# Mutational analysis of a minibinder against a TlpA family protein disulfide reductase

Target, a TlpA family protein disulfide reductase from Nevskiaceae: MRWRSAAAALMWVSGAALALGTGELPPDLVAQDHNGTTQRPQDYRGRVLYIDFWASWCAPCLQELPALQRLYAERAPRGFAVLAINVDTRRSDAQRLLDRLQLSFPIVFDPDGVWPERFALPGMPTGYLIGRNGRVRHVQVGFREGDLATLELAIDQALEESP

Starting 68-residue minibinder: MKKLVELTEEEIKKIAKKYKIELEAKIDKDGAYFAFFKTKKGTRQLILYNPISGKYLVSKRYLEKIKQ

Modelled complex:
């Protein structure tokens, strides 16, 4: 097994297999969130949606989620929404973290891996910023120094777009 | 219906050897957890790697294709 430092997103442009990228529509999926509300990316048309993939075993995800909660709380009145997709195989592992993090955006538990398979995730964490027109505007892979500022700018730019 | 299967490192290495595909896995310092199967044609199939359990989440669809 070899270690590489390159982000997966750069590699697939040259590797023939395509993941979901800028300008594309997200997969037409539907799920119930943790409150029993039906969640479908296409129902967010007119709002700016960030679909975030996370797991309890993903240390950078745990750093990202509190920051994402703050961005959400500050921007929700302007039409920013978050849909967080949890990929843990055991819900109890995720629930222990959710009890501590006090997130206010919807959570979808996807232990069957339907959403990550359809999105062809490049890694974890991954988030997809979907503009008001329903198309992907930005794909955030990882959560490193500077990524929060980059994401915040992308969200604010998307919020300024007309539906 | 499950789209991903959880495999141990031993199981995924056995699959890679049997079907003559290359496994590449890493935890990126940039905060991403990923691994890939690579074919002779250079096609990359993403898998997720859980560093705590040491297990891999692999697409059922891809596993079916490499067996053919």
């Amino acid at each position: 097994m070899r270690w590489r430092s390159a982000a997966a997103a750069l590699m697939w442009v040259s590797g023939a297999a395509l993941a979901l990228g800028t300008g594309e529509l997200p997969p037409d999926l539907v799920a119930q969130d943790h409150n029993g509300t039906t969640q479908r990316p296409q129902d967010y048309r007119g709002r700016v949606l960030y679909i975030d993939f996370w797991a309890s075993w993903c240390a950078p995800c745990l750093q990202e989620l509190p920051a994402l909660q703050r961005l959400y709380a500050e921007r929700a009145p302007r039409g920013f929404a978050v849909l967080a997709i949890n990929v843990d195989t055991r819900r109890s592992d995720a629930q222990r973290l959710l009890d501590r993090l006090q997130l206010s955006f919807p959570i979808v538990f996807d232990p069957d891996g339907v959403w990550p398979e359809r999105f062809a995730l490049p890694g974890m964490p991954t988030g997809y910023l979907i503009g008001r027109n329903g198309r992907v505007r930005h794909v955030q892979v990882g959560f490193r120094e500077g990524d929060l500022a980059t994401l915040e700018l992308a969200i604010d730019q998307a919020l300024e777009e007309s539906p | 219906m499950k789209k991903l299967v959880e495999l141990t490192e031993e199981e995924i290495k056995k699959i890679a050897k049997k079907y003559k595909i290359e496994l590449e896995a890493k935890i990126d310092k940039d905060g991403a957890y990923f691994a890939f199967f690579k074919t002779k044609k250079g096609t990359r199939q993403l898998i997720l790697y859980n560093p705590i359990s040491g297990k891999y989440l692999v697409s059922k669809r891809y596993l079916e294709k490499i067996k053919q």

The site consists mostly of loops, spanning target Trp57 to Pro60, Asp112 to Met124, and the region around Arg144. All structures and binding effects described here are predicted by computation rather than measured. Each variant is compared with the parent, the best design so far. Residues belong to the binder unless assigned to the target.

## 1. Positions 31 and 59

The predicted effect of valine in place of Gly31 and lysine in place of Ser59 is unfavorable. Gly31 only grazes the target near its Pro60 and Phe143, as Ser59 does target Glu117. The variant has no reliable pose, leaving the cause unclear.

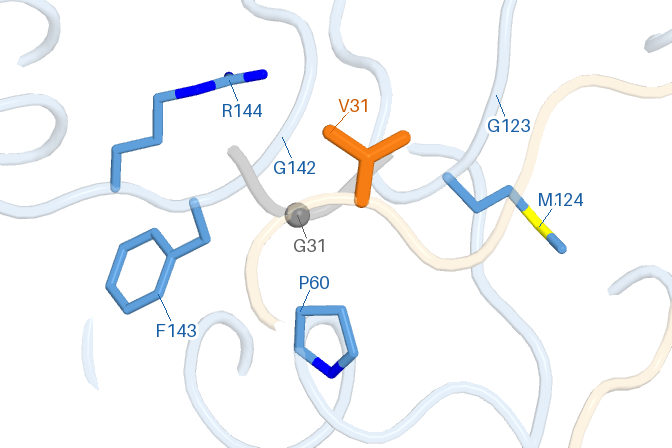
Valine in place of Gly31 near target Pro60 and Phe143, with the old residue gray, the new orange and the target blue. In every panel, a dashed line is a polar contact in that particular model; only those that persist from model to model count as bonds in the text.

## 2. Positions 6 and 43

With leucine in place of Glu6 and lysine in place of Thr43, computed affinity declines. Glu6 merely brushes target Thr89, Thr43 has no lasting contact, and the variant's placement is uncertain. The contacts do not explain the decline.

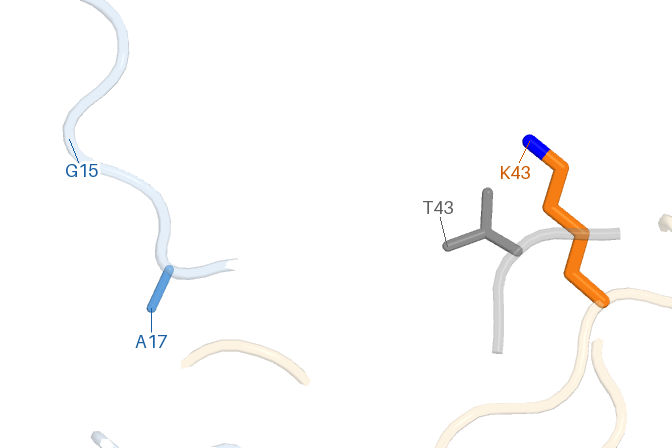
Lysine in place of Thr43, with target Gly15 and Ala17.

## 3. Position 33

Threonine in place of Tyr33 is predicted to bind far better and is kept. The ring's packing against target Trp57, Cys58 and Pro60 disappears, while the backbone hydrogen bond with target Met124 survives. The binder shifts, bringing Phe34 against target Val141 and Leu46 against target Ala120. This repositioning may matter more than threonine's own contacts.

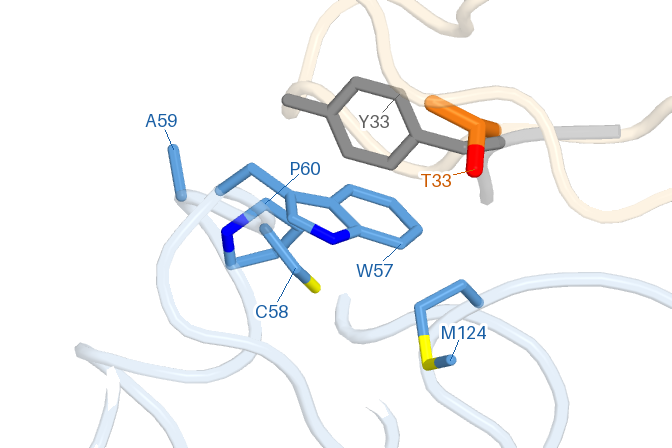
Threonine in place of Tyr33, with target Trp57, Pro60 and Met124.

## 4. Positions 2 and 50

One would expect a variant with alanine in place of Lys2 and aspartate in place of Asn50 to bind far more weakly. Lys2 rests on target Asp112 and Asn50 on target Trp57; the variant has no dependable pose. Burying a charge against tryptophan could be costly, but neither mutation is isolated.

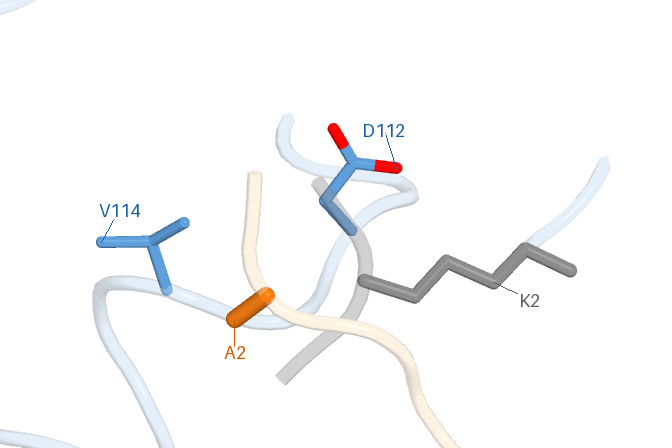
Alanine in place of Lys2, overlaid on the parent's pose near target Asp112 and Val114.

## 5. Positions 1, 2, 4 and 30

With asparagine in place of both Met1 and Leu4, isoleucine in place of Lys2 and leucine in place of Asp30, modelled binding appears far weaker. No convincing pose emerges. In the parent, Leu4 lies against target Gly113 and Glu117, and Asp30 against target Arg144. Reversing the polarity of both positions may contribute.

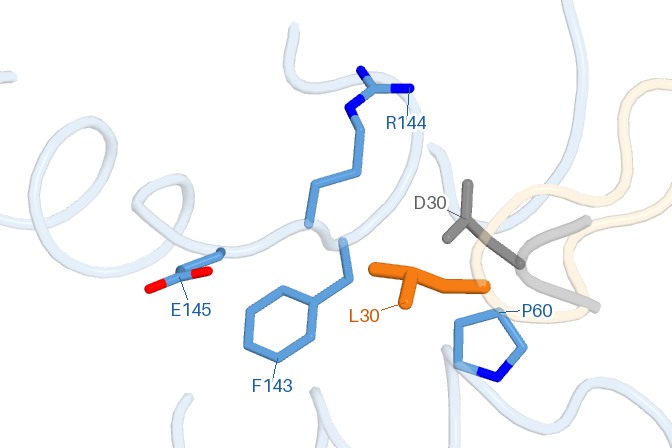
Leucine in place of Asp30, with target Phe143 and Arg144.

## 6. Positions 1, 46, 52 and 61

If isoleucine stood in place of Met1 and Leu46, methionine in place of Ile52 and glutamine in place of Arg61, predicted binding would be severely compromised. The new contacts are uncertain. Leu46 normally meets target Ala120 and Leu121, and Ile52 meets target Trp57. Neutral glutamine cannot preserve Arg61's salt bridge to target Glu117, one possible cost.

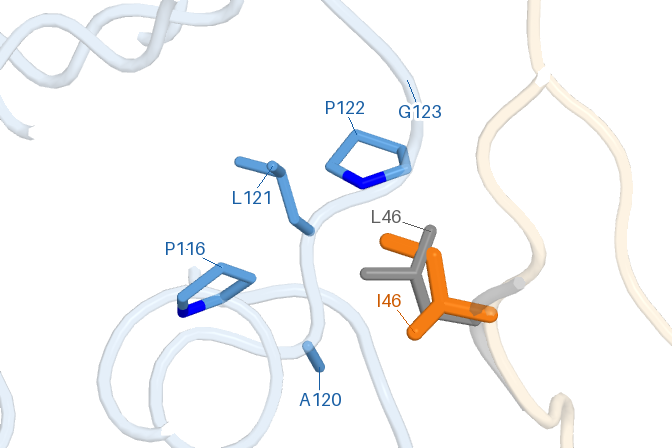
Isoleucine in place of Leu46, with target Ala120 and Leu121.

## 7. Positions 2, 3, 34 and 50

The computed effect of leucine in place of Lys2 and Lys3, methionine in place of Phe34 and glutamine in place of Asn50 is strongly unfavorable. The original residues span the site, touching target Asp112, Glu117, Val141 and Trp57. Without a trustworthy pose, the loss cannot be localized.

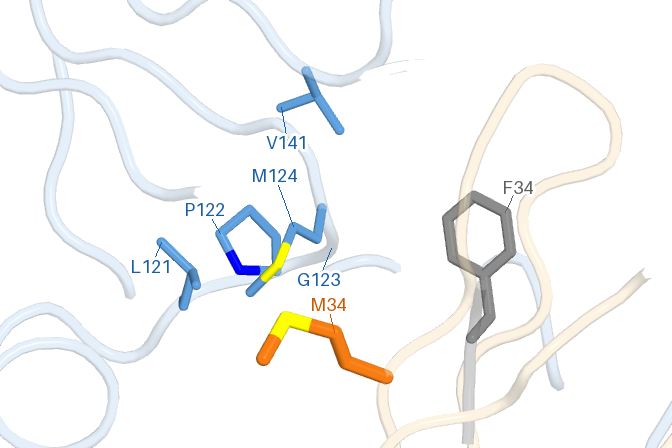
Methionine in place of Phe34, with target Gly123 and Val141.

## 8. Positions 1, 4, 46 and 48

With glutamate in place of Met1 and Leu4, lysine in place of Leu46 and tryptophan in place of Leu48, predicted affinity declines sharply. Leu46 and Leu48 together cover target Ala120, Leu121 and Met124. Charge and extra bulk plausibly suit this nonpolar patch poorly, although the variant's pose is unresolved.

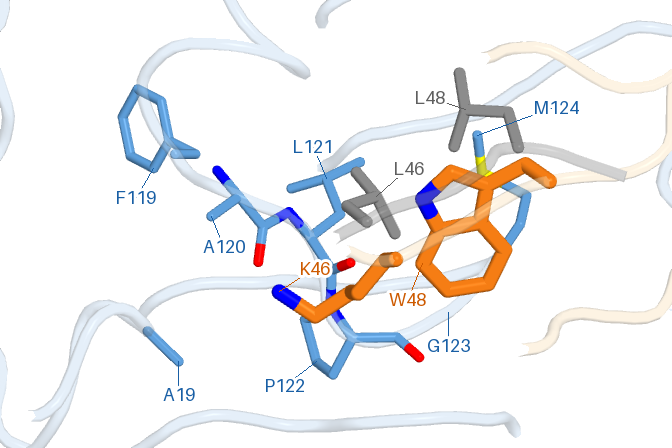
Tryptophan in place of Leu48 and lysine in place of Leu46, overlaid on the parent's pose near target Leu121 and Met124.

## 9. Positions 2 and 29

The variant with serine in place of Lys2 and glutamate in place of Lys29 is predicted to bind better and becomes the parent. Ser2 only skims target Asp112, where lysine packed, and neither residue at position 29 makes lasting contact. The binder shifts: Leu48 reaches target Trp57 and Leu57 reaches target Thr89, while Lys3 loses its backbone pairing with target Asp112. The benefit may be indirect and cannot be assigned to either mutation.

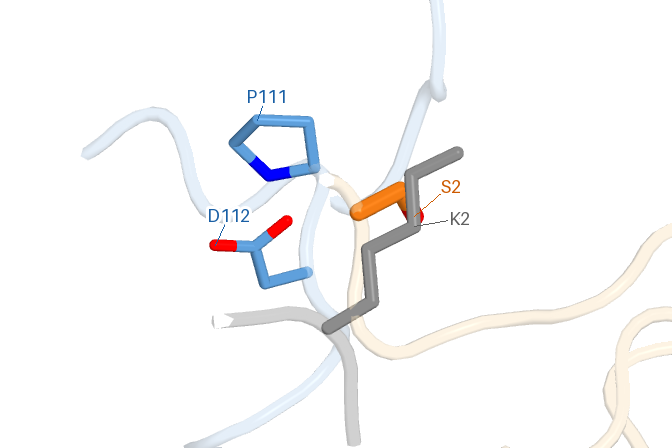
Serine in place of Lys2, with target Pro111 and Asp112.

## 10. Positions 3, 32, 36 and 51

One would expect proline in place of Lys3, valine in place of Ala32, tyrosine in place of Phe36 and alanine in place of Pro51 to weaken binding greatly. In the parent, Lys3 hydrogen-bonds to target Asp112, Phe36 meets target Pro122 and Pro51 meets target Trp57. Any of these contacts could suffer, but no reliable pose shows which.

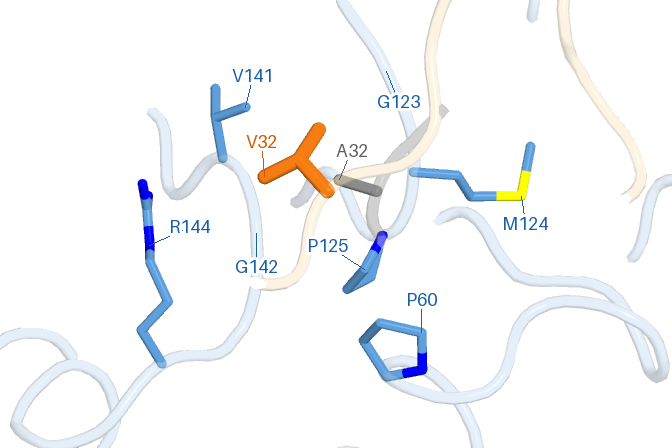
Valine in place of Ala32, with target Met124, Pro125 and Gly142.

## 11. Positions 33 and 34

With alanine in place of Thr33 and arginine in place of Phe34, modelled binding appears far weaker, and the pose is uncertain. Alanine could in principle retain the backbone bond with target Met124, whereas arginine puts a charge where the ring lay against target Gly123 and Val141.

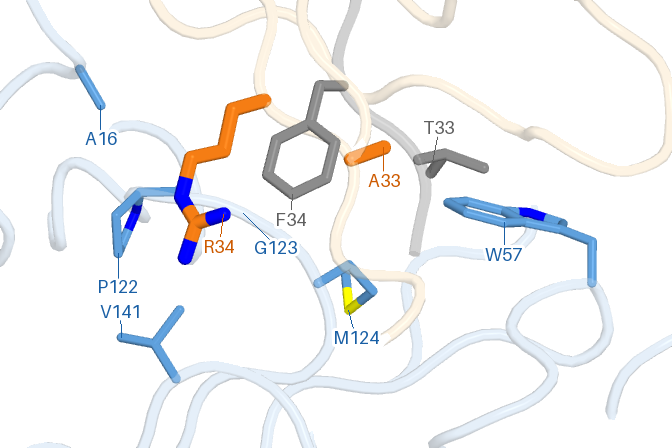
Arginine in place of Phe34 and alanine in place of Thr33, with target Met124 and Val141.

## 12. Position 34

If arginine in place of Phe34 were the only mutation, predicted binding would still be severely compromised. Again no dependable pose emerges. This mutation therefore suffices for a large loss in this parent, probably by removing aromatic packing against target Gly123 and Val141.

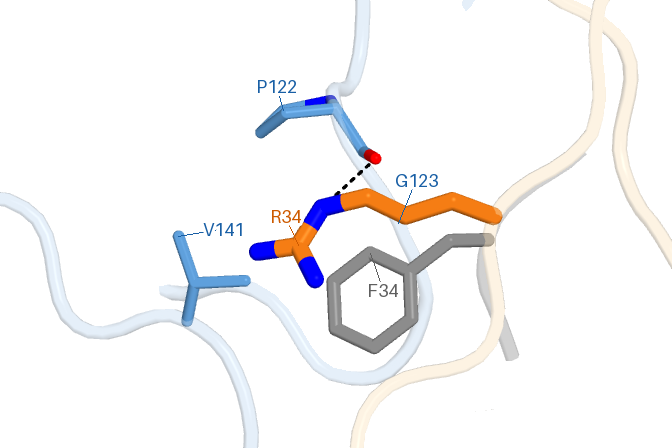
Arginine in place of Phe34, with target Pro122, Gly123 and Val141.

## 13. Position 32

The predicted effect of tyrosine in place of Ala32 is strongly unfavorable. Alanine scarcely reaches the target, whereas tyrosine hydrogen-bonds to the backbone of target Pro122 and Gly123 and presses against target Gly123, Met124, Val141 and Gly142. However, the binder moves, and Phe34 leaves target Gly123 and Val141. The new ring seems to displace a more useful neighbor.

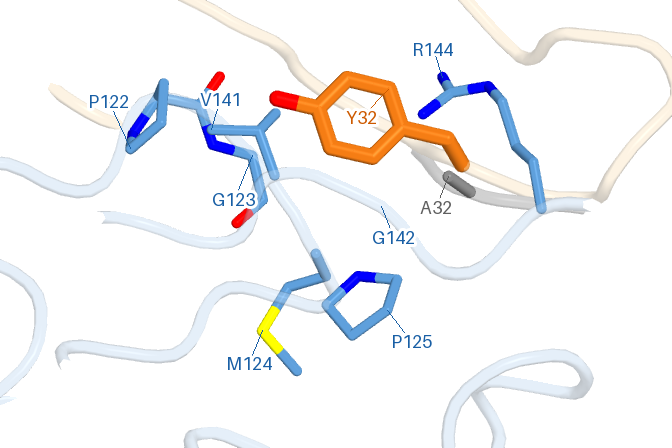
Tyrosine in place of Ala32, with target Pro122, Gly123 and Val141.

## 14. Positions 34 and 45

With arginine in place of Phe34 and histidine in place of Gln45, computed affinity falls steeply. Arginine trades the ring's packing for a hydrogen bond to the backbone of target Pro122. Histidine settles against target Glu117, which glutamine only brushed. These contacts apparently fail to compensate.

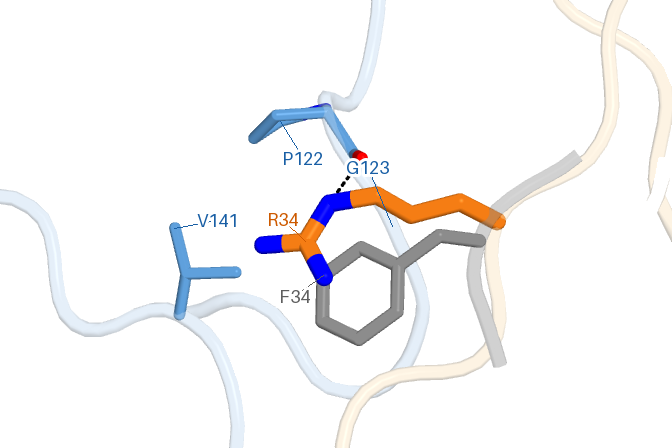
Arginine in place of Phe34, near target Pro122 and Val141.

## 15. Positions 30, 34, 46 and 57

The variant with asparagine in place of Asp30, arginine in place of Phe34 and Leu57, and glycine in place of Leu46 is predicted to bind better and becomes the parent.

In a shifted pose, Asn30 exchanges contact with target Arg144 for a hydrogen bond to the backbone of target Phe143. Gly46 gives up leucine's packing against target Pro116 and Leu121 but pairs with the latter's backbone, perhaps because glycine permits closer approach. Arg57 retains contact with target Thr89 and donates hydrogen bonds to the backbone of target Val87 and Pro111. Lys3 regains its backbone pairing with target Asp112.

Arg34 lies against target Val141, close to the like charge of target Arg144. Since it is harmful alone, the accompanying mutations presumably accommodate or outweigh it.

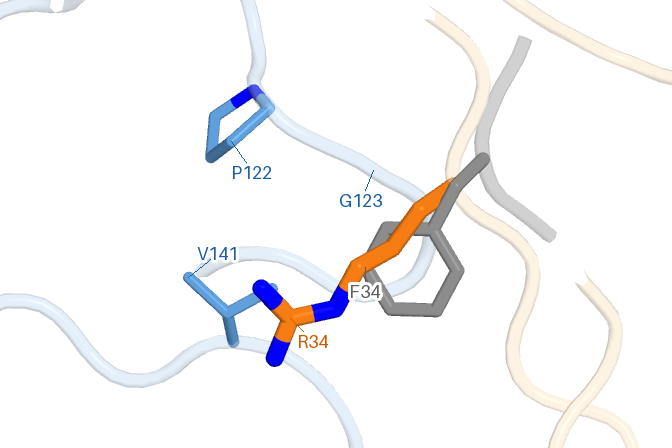
Arginine in place of Phe34, beside target Gly123 and Val141.

## 16. Positions 48 and 61

One would expect phenylalanine in place of Leu48 and lysine in place of Arg61 to weaken binding greatly. Leucine touches target Val87 and Pro116; the ring reaches target Trp57, Val87, Leu121 and Met124. The binder shifts, Gly46 loses its backbone bond, and Lys61 fails to keep the salt bridge with target Glu117. Either added bulk or lysine's shorter reach could be responsible.

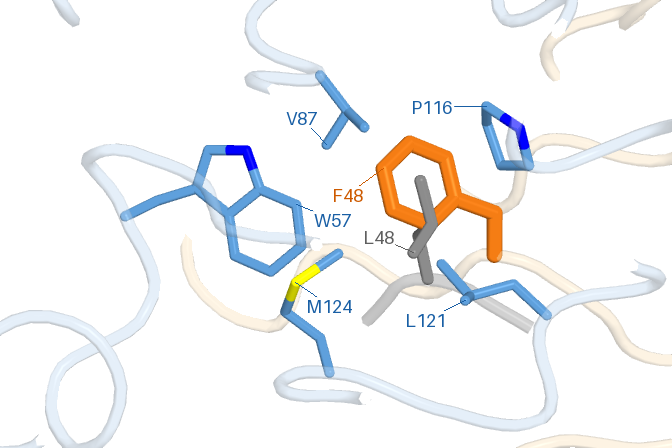
Phenylalanine in place of Leu48, with target Trp57, Val87 and Leu121.

## 17. Position 31

With glutamate in place of Gly31, modelled binding appears weaker. Both residues make only glancing contact near target Pro60. The pose changes, and Ser2 and Lys3 lose their hydrogen bonds to target Asp112, although Ser2 gains one to target Glu117. A side chain here may disturb distant contacts.

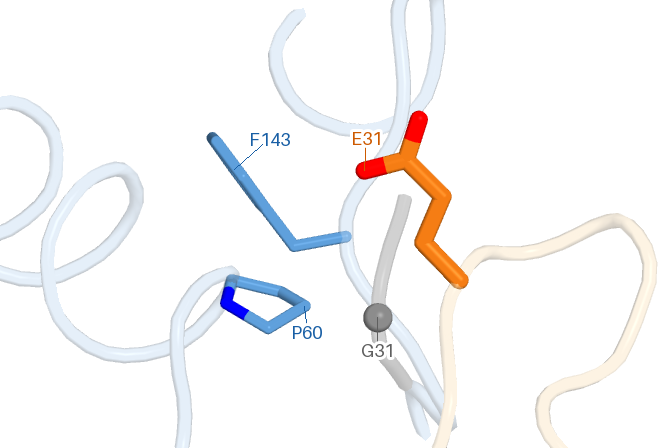
Glutamate in place of Gly31 near target Pro60 and Phe143, with the parent overlaid on the new pose.

## 18. Position 33

If tyrosine stood in place of Thr33, predicted binding would be essentially unchanged, so the parent stays. The ring again covers target Trp57, Cys58 and Pro60, adds a hydrogen bond to the backbone of target Ala59, and the pairing with target Met124 persists. Threonine's earlier advantage thus seems to depend on the surrounding sequence.

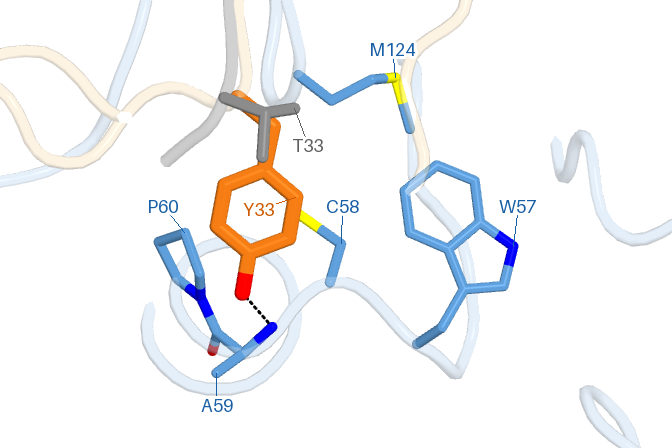
Tyrosine in place of Thr33, with target Trp57, Ala59 and Pro60.

## Final design and target preferences

The best design overall: MSKLVELTEEEIKKIAKKYKIELEAKIDENGATRAFFKTKKGTRQGILYNPISGKYRVSKRYLEKIKQ

It carries Ser2, Glu29, Asn30, Thr33, Arg34, Gly46 and Arg57, and is predicted to bind far better than the starting design, with a confidently modelled interface.

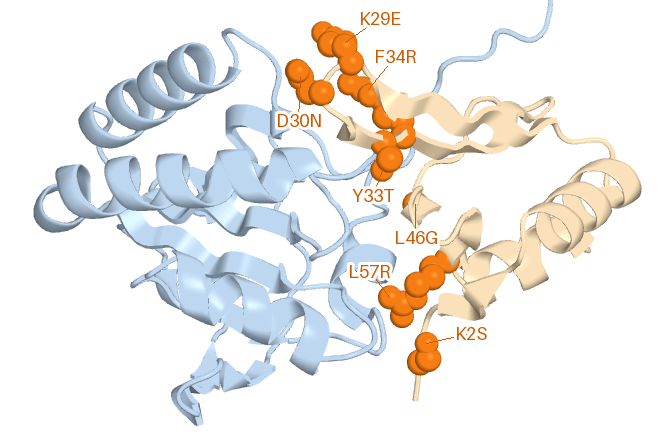
The final complex, with the target pale blue, the binder pale orange and mutated side chains as orange spheres.

The predictions favor hydrogen bonding to the target's loop backbones. Lys3, Thr33 and Gly46 pair main chain to main chain with target Asp112, Met124 and Leu121, respectively, while polar Ser2, Asn30 and Arg57 supply further bonds. Favored designs also retain Asn50, Pro51 and Ile52 around target Trp57, leucines at positions 4 and 48, and Arg61 opposite target Glu117, although these positions are only tested in combinations.

Positions 31 and 32 fare best when small, and position 33 accepts threonine or tyrosine in the final design. The predictions disfavor arginine at position 34 without the accompanying mutations at 30, 46 and 57, as well as combinations that enlarge Leu48 or replace Arg61. Extra side-chain contacts appear unhelpful when they displace existing packing or backbone bonds.